The starting design was a 79-residue helical minibinder directed at a tyrosine-specific protein phosphatase domain-containing protein from Aurantimonas coralicida.

Target sequence: MTELVRTATCIVEGLLWAGSVRSLDLCTLLDLQEQGLRRVISVLPIGNRPCDQSAEFIRQLLARLKLQHRIVVSADDAALPPDYVAHALGDDLAPTLIHCNAGQNRSTALAACWLIHHRIGAGTLLDAARALSCIMEQRARDLGAVPRLWPAMQANVEAFAAWKDAQP

Starting binder sequence: MSAEKMKEILKDPEKQVDLLIKVEDKIDSTDDGRSIKELVDEAAEEFAEENGVDVSDPEVKELLKDFSEKVANFMEGRN

Structure prediction before any mutation:
């Protein structure tokens, strides 16, 4: 089995990819950049601190490739305020890779929020269940198994969808 | 063996950064009329050799060709 085939999944052609931290390697990033990638959102339990040498070199790699890098601080079981998520996702429609360590829980939740936030890609995805199903179905094809989504992250997507619906 | 080493280098974030630095330095320091593609090819081969990889290995040549093409496209497009 090759890990490279399963590190990043195209969710919305030319606009959204979701994956694991292993998708942040030079060849993968260059391939995605040729497809229009401009932004990487990392969902990490601790901020991007220099105590992890691999994380520091990944930051340097992204900077040298001139990719925007945003960090969402979250453990797998943390509550995510919807306005914090909206700020990280941004109002602009930039082609984005969203990843966490294993590419199953946090990145799946944030990718679903991306679909809800921008209302594009897999049709009109106005609720949490439809957005999550889209991400999980496509990731499952690449992973060979349904991604493991924790109840807290499902709740975070539900809260984001409700928050988004309440906006003017 | 050399192809396995090269594959490991392409997975290591520190080596990937080092390789990009070498490419950037080669491009910035060379003014002899060669194209960006030619300079990237040279930098990649030098980097592989510095890391103990046998660049005459056909599998290594294929890996380096794929890498060089992608990096050169990126470097040419950053104007």
């Amino acid at each position: 089995m090759t890990e490279l085939v399963r590190t990043a999944t195209c969710i919305v052609e030319g606009l959204l990819w979701a994956g694991s931290v292993r998708s942040l390697d030079l060849c993968t990033l260059l391939d995605l950049q040729e497809q229009g990638l401009r932004r990487v959102i990392s969902v990490l339990p601790i901020g991007n601190r220099p105590c992890d040498q691999s994380a520091e070199f990944i930051r340097q790699l992204l900077a040298r490739l001139k990719l925007q890098h945003r960090i969402v601080v979250s453990a797998d079981d943390a509550a995510l305020p919807p306005d914090y998520v909206a700020h990280a996702l941004g109002d602009d429609l930039a082609p984005t890779l969203i990843h966490c360590n294993a590419g199953q829980n946090r990145s799946t939740a944030l990718a679903a929020c991306w679909l809800i936030h921008h209302r594009i890609g897999a049709g009109t995805l106005l609720d949490a269940a439809r957005a999550l199903s889209c991400i999980m179905e496509q990731r499952a094809r690449d992973l060979g198994a349904v991604p493991r989504l924790w109840p807290a992250m499902q709740a975070n997507v539900e809260a984001f969808a409700a928050w988004k619906d309440a906006q003017p | 063996m050399s192809a396995e080493k090269m594959k490991e280098i392409l997975k290591d974030p520190e080596k990937q950064v080092d390789l990009l630095i070498k490419v950037e330095d080669k491009i910035d320091s060379t003014d002899d009329g060669r194209s960006i593609k030619e300079l990237v090819d040279e930098a990649a081969e030098e980097f592989a050799e510095e890391n103990g990889v046998d660049v005459s290995d056909p599998e290594v040549k294929e890996l380096l060709k794929d890498f060089s093409e992608k990096v050169a496209n990126f470097m040419e497009g950053r104007n």

All structures and binding effects described here came from computational prediction, not laboratory testing.

The binder lay with its second and fourth helices against a largely helical, hydrophobic surface. In helix 2, P13, E14 and V17 gathered around target F57, Q16 hydrogen-bonded to the backbone of target L26, and L20 and I21 met target R64, which formed a salt bridge with binder E24. In helix 4, F67 touched target L26, F74 rested against target L30, Q33 and L65, and K70 paired with target D31.

The first trial replaced Q with G at position 16, and the binder was predicted to stick far better than the starting design. Glutamine had contacted target D25, L26 and L61, whereas glycine only grazed the two leucines and gave up the hydrogen bond. However, binder L10 now reached target C27, and binder L20 reached target L65. Removing the side chain probably let the surfaces settle closer together. This design became the running best.

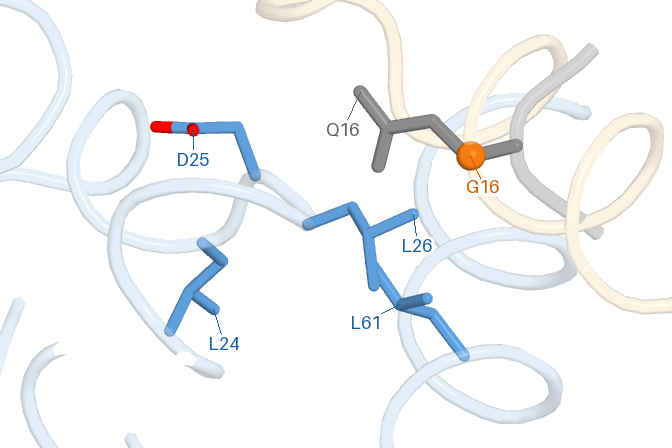
Q to G at position 16 near target D25, L26 and L61, with the old side chain gray, the new one orange and target residues blue. The close-ups each come from a single predicted structure, whose polar contacts are dashed; some don't hold up in repeat predictions, and the text doesn't count them.

The second trial combined M to S at position 1, P to Y at 13, G to A at 77 and R to H at 78. In silico, these raised affinity, and all four were carried forward. Proline had touched target F57 and I58; tyrosine spread across target L24, D25, S54, I58 and L61 and hydrogen-bonded to the backbone of V21. Histidine lay against target K66, where arginine had brought two positive charges together. Positions 1 and 77 made no lasting contact, while binder K11 moved against the like-charged target R6. Broader packing and reduced repulsion at K66 were both plausible benefits, but this trial could not separate them.

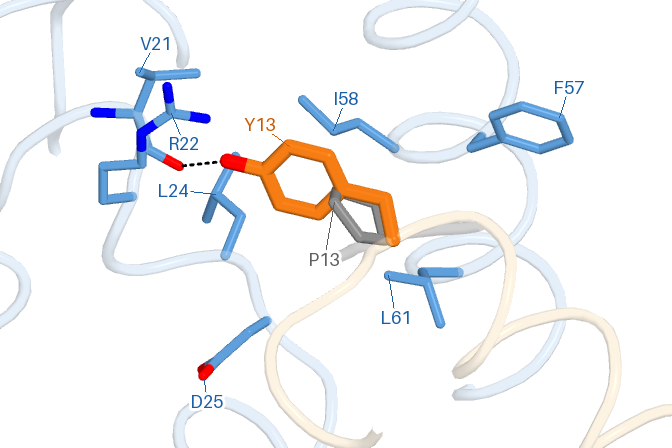
P to Y at position 13, with target V21, L24, D25, F57, I58 and L61.

With G to R at position 16, the third trial recorded a large fall in predicted affinity. The variant could not be placed reliably on the target. The space glycine left beside target L26 and L61 was presumably ill suited to a long, charged side chain.

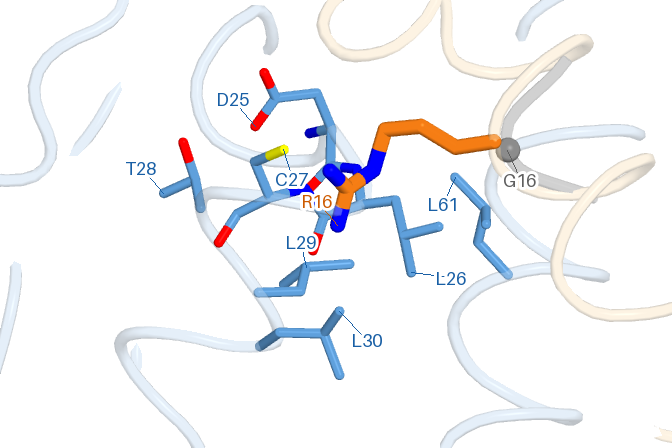
G to R at position 16, laid onto the earlier design's pose near target D25, L26 and L61.

The fourth trial introduced E to L at position 14, L to R at 19, L to I at 20 and F to E at 74. Modelling suggested much poorer binding and gave no dependable arrangement of the complex. L19 had skirted target L26, and L20 and F74 had both packed against target leucines, so the set put two charges near nonpolar surface. It also altered a neighbor of target F57 at position 14. No single replacement could be blamed.

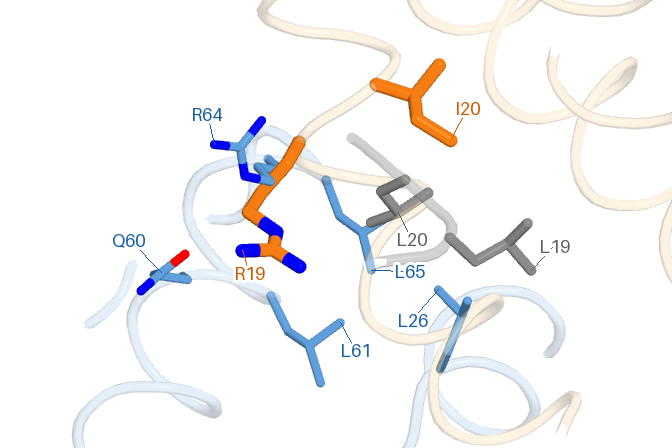
L to I at position 20 and L to R at 19, laid onto the earlier design's pose near target L26, L61, R64 and L65.

In the fifth trial, the binder bearing E to N at position 14 was predicted to stick far worse than the running best. Asparagine touched target F57 as glutamate had, although binder F67 lost its contact with target L30. Asparagine is shorter, uncharged and less favorable in helices, but the contacts alone did not account for so large a decline.

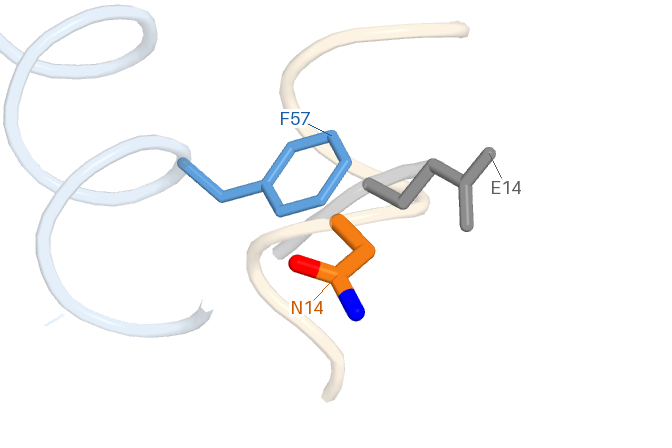
E to N at position 14, beside target F57.

The sixth trial, V to I at position 17, lowered affinity in silico. Both residues contacted target F57, Q60 and L61. The extra carbon found no new partner and may have crowded a space that valine already filled.

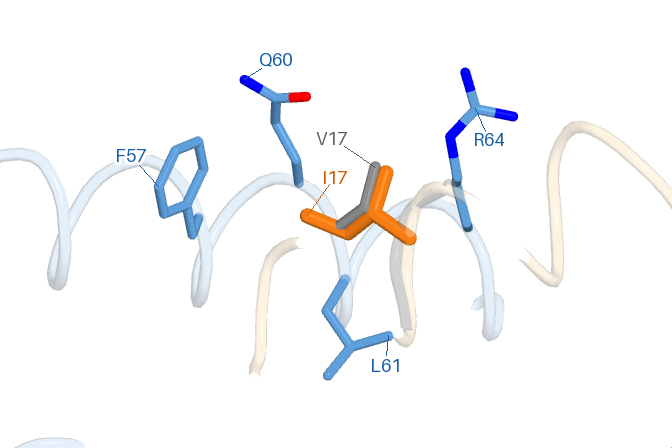
V to I at position 17, among target F57, Q60 and L61.

For Y to L at position 13, the seventh trial, predicted affinity worsened. Leucine touched target F57, I58 and L61 but lost the contacts with L24, D25 and S54 and the hydrogen bond to V21. Binder F67 also parted from target L30. Leucine, like the original proline, lacks tyrosine's reach and hydroxyl group, which suggested that tyrosine had contributed to the gain in the second trial.

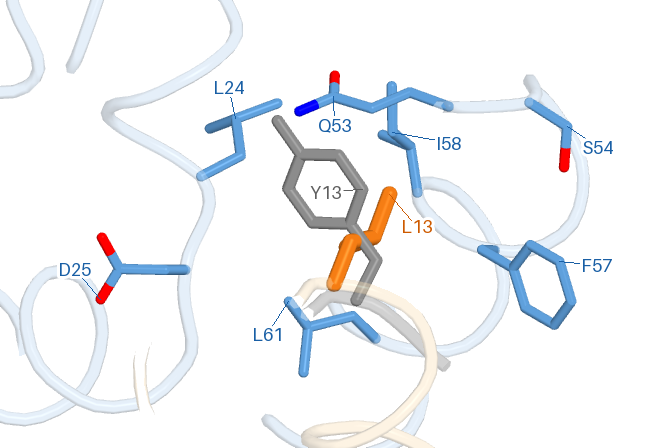
Y to L at position 13, with target L24, D25, S54, F57, I58 and L61.

Evaluating I to Y at position 21 in the eighth trial suggested much poorer binding. Either side chain lay against target R64, so the contacts offered no clear explanation. The bulkier ring may have fitted badly beside an arginine that also engaged binder L20 and E24.

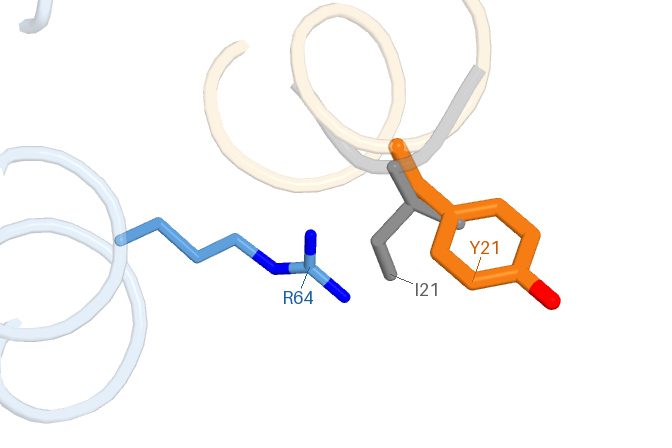
I to Y at position 21, beside target R64.

In the ninth trial, the binder bearing E to Q at position 14 was expected to stick about as well as the running best, and the replacement was not kept. Glutamine preserved the contact with target F57. Since it shares glutamate's length but not its charge, the earlier result with asparagine more likely reflected reach or helix preference than loss of charge.

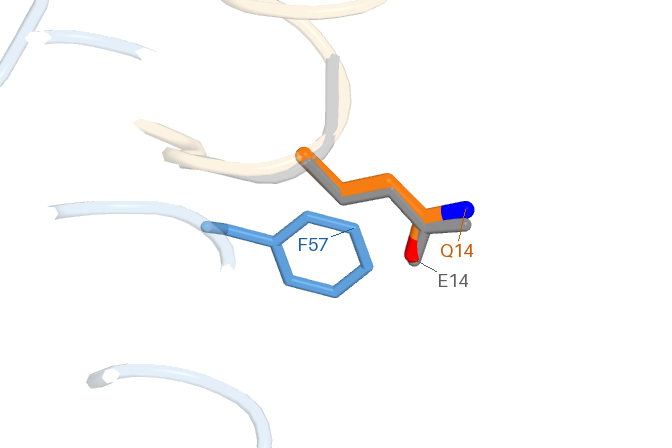
E to Q at position 14, beside target F57.

The tenth trial, L to K at position 19, sharply lowered affinity in silico and left the binder without a credible placement. Leucine had only brushed target L26, so direct contact explained little. It may have supported the binder's own fold, or a charge may have been unwelcome so near the target's leucines. Either reading also fitted the arginine introduced here in the fourth trial.

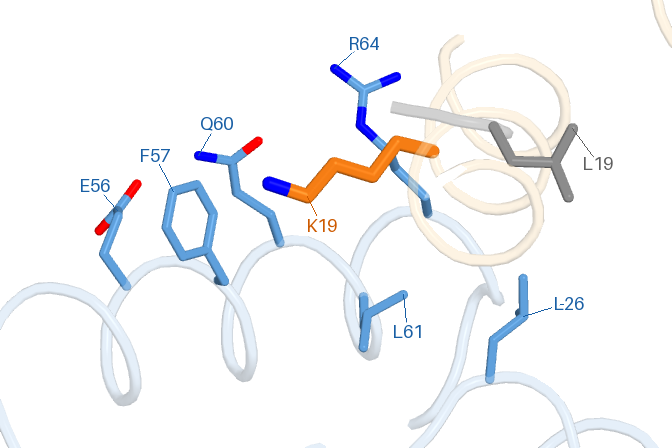
L to K at position 19, laid onto the earlier design's pose near target L26 and L61.

The eleventh trial made L to M at position 10, I to L at 21, F to R at 67 and F to Y at 74. Predicted affinity worsened greatly. Methionine lost target C27 and only grazed D25, while leucine still met target R64. Arginine kept target C27 but relinquished L26 and L30. Tyrosine retained target L30, Q33 and L65, lost K66, and hydrogen-bonded to the backbone of R64. Binder V17 and H78 also separated from target F57 and K66, respectively. The new hydrogen bond apparently did not offset the losses, though the individual effects remained unresolved.

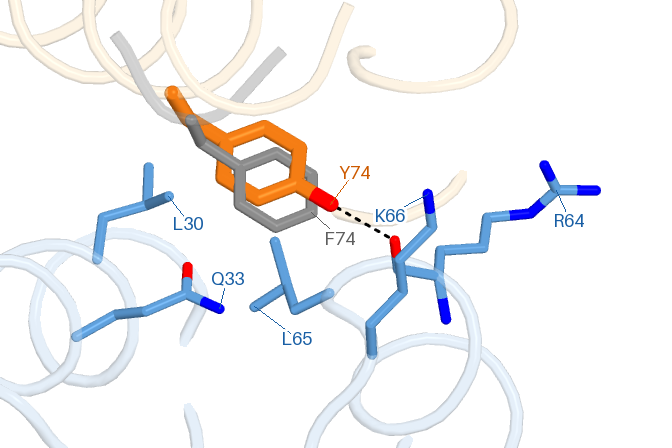
F to Y at position 74, with target L30, Q33, R64, L65 and K66.

Modelling F to A at position 67, the twelfth trial, suggested better binding, and this design became the running best. Phenylalanine had covered target L26, C27 and L30, whereas alanine scarcely reached C27. Binder Y13 gained target F57 as V17 lost it, and binder L10 left target C27. Fewer contacts did not readily explain an improvement, but removing bulk may have let the helices seat more comfortably.

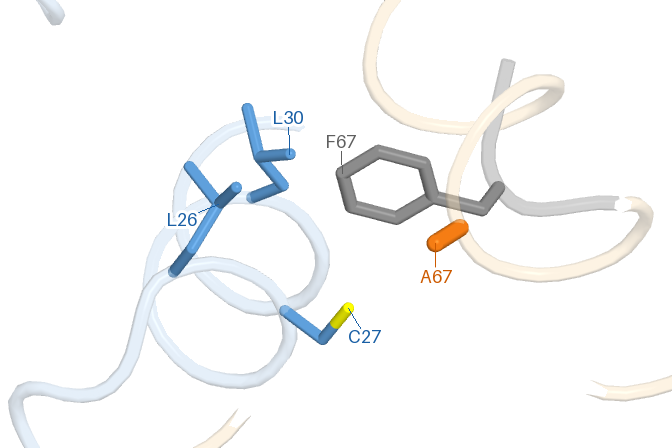
F to A at position 67, facing target L26, C27 and L30.

The thirteenth trial brought together V to A at position 17, L to M at 19, A to G at 43 and K to F at 70. This binder was predicted to stick far worse, and its position on the target was uncertain. Phenylalanine could not reproduce lysine's salt bridge with target D31, and alanine offered less to target Q60 and L61 than valine. Position 19 had little target contact and position 43 no lasting one, so those replacements may have affected the fold. Any of the four could have contributed.

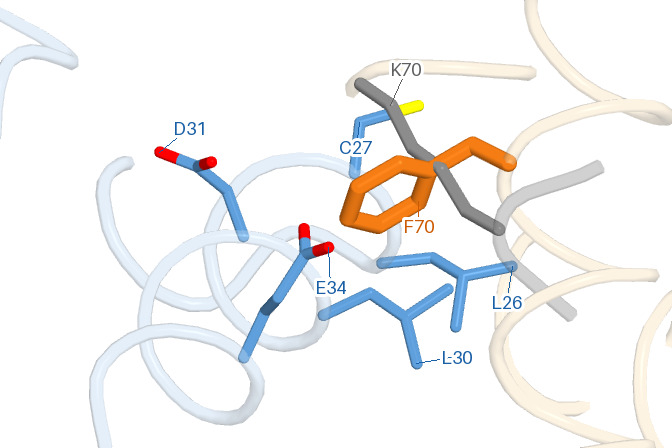
K to F at position 70, near target C27, L30 and D31.

The fourteenth trial, G to I at position 16, lowered affinity in silico. Isoleucine pressed against target L26, which glycine had only grazed. Binder V17 regained target F57, but Y13 lost target S54. Polar, charged and hydrophobic side chains had now each fared worse than glycine here, pointing to a shortage of room.

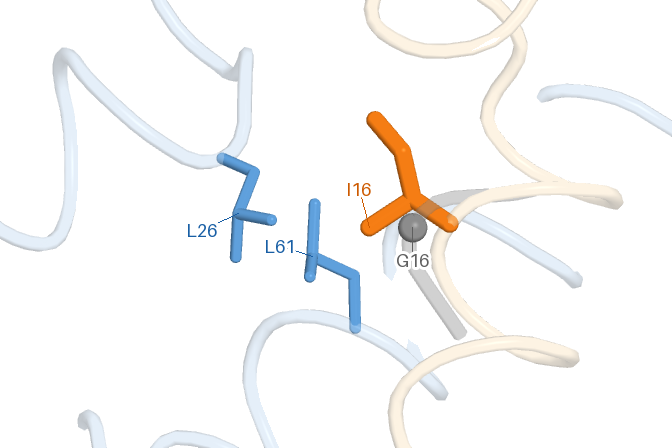
G to I at position 16, beside target L26 and L61.

With H to Y at position 78, the fifteenth trial left predicted affinity about the same, and histidine was retained. Tyrosine kept the contact with target K66 and added Q33, while binder F74 regained target K66. These additions at the edge of the interface brought no evident benefit.

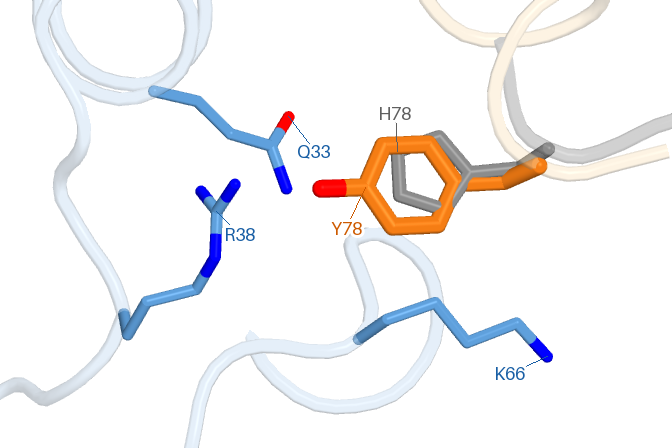
H to Y at position 78, near target Q33 and K66.

The best design overall was that of the twelfth trial, which was confidently placed and predicted to bind far better than the start. It carried S1, Y13, G16, A67, A77 and H78.

Final binder sequence: SSAEKMKEILKDYEKGVDLLIKVEDKIDSTDDGRSIKELVDEAAEEFAEENGVDVSDPEVKELLKDASEKVANFMEAHN

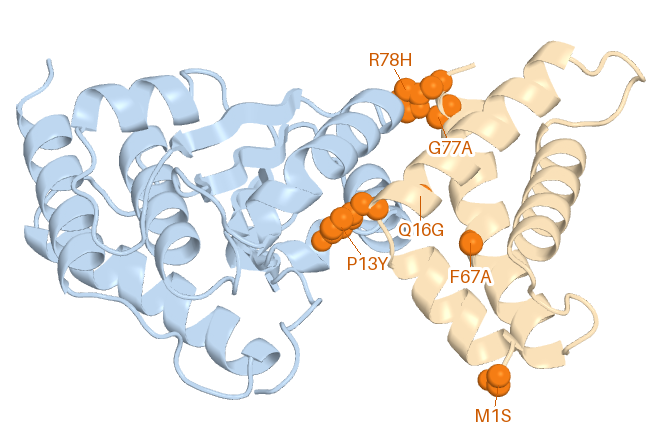
The final complex, with the target pale blue, the binder pale orange and side chains that differ from the start as orange spheres.

Taken together, the predictions favored a binder that left room near target L26, with glycine at position 16 and alanine at 67. They favored tyrosine at 13, reaching the backbone of target V21, and glutamate or glutamine at 14 against target F57. Compact hydrophobic residues suited positions 17 and 21, and histidine or tyrosine served at 78. The modelled interface also rested on binder L20 and F74 against the target's leucines, and on salt bridges from binder E24 to target R64 and binder K70 to target D31, although none of these was tested alone. The predictions disfavored bulk at 16, larger side chains at 17 and 21, leucine at 13, asparagine at 14 and a positive charge in place of L19.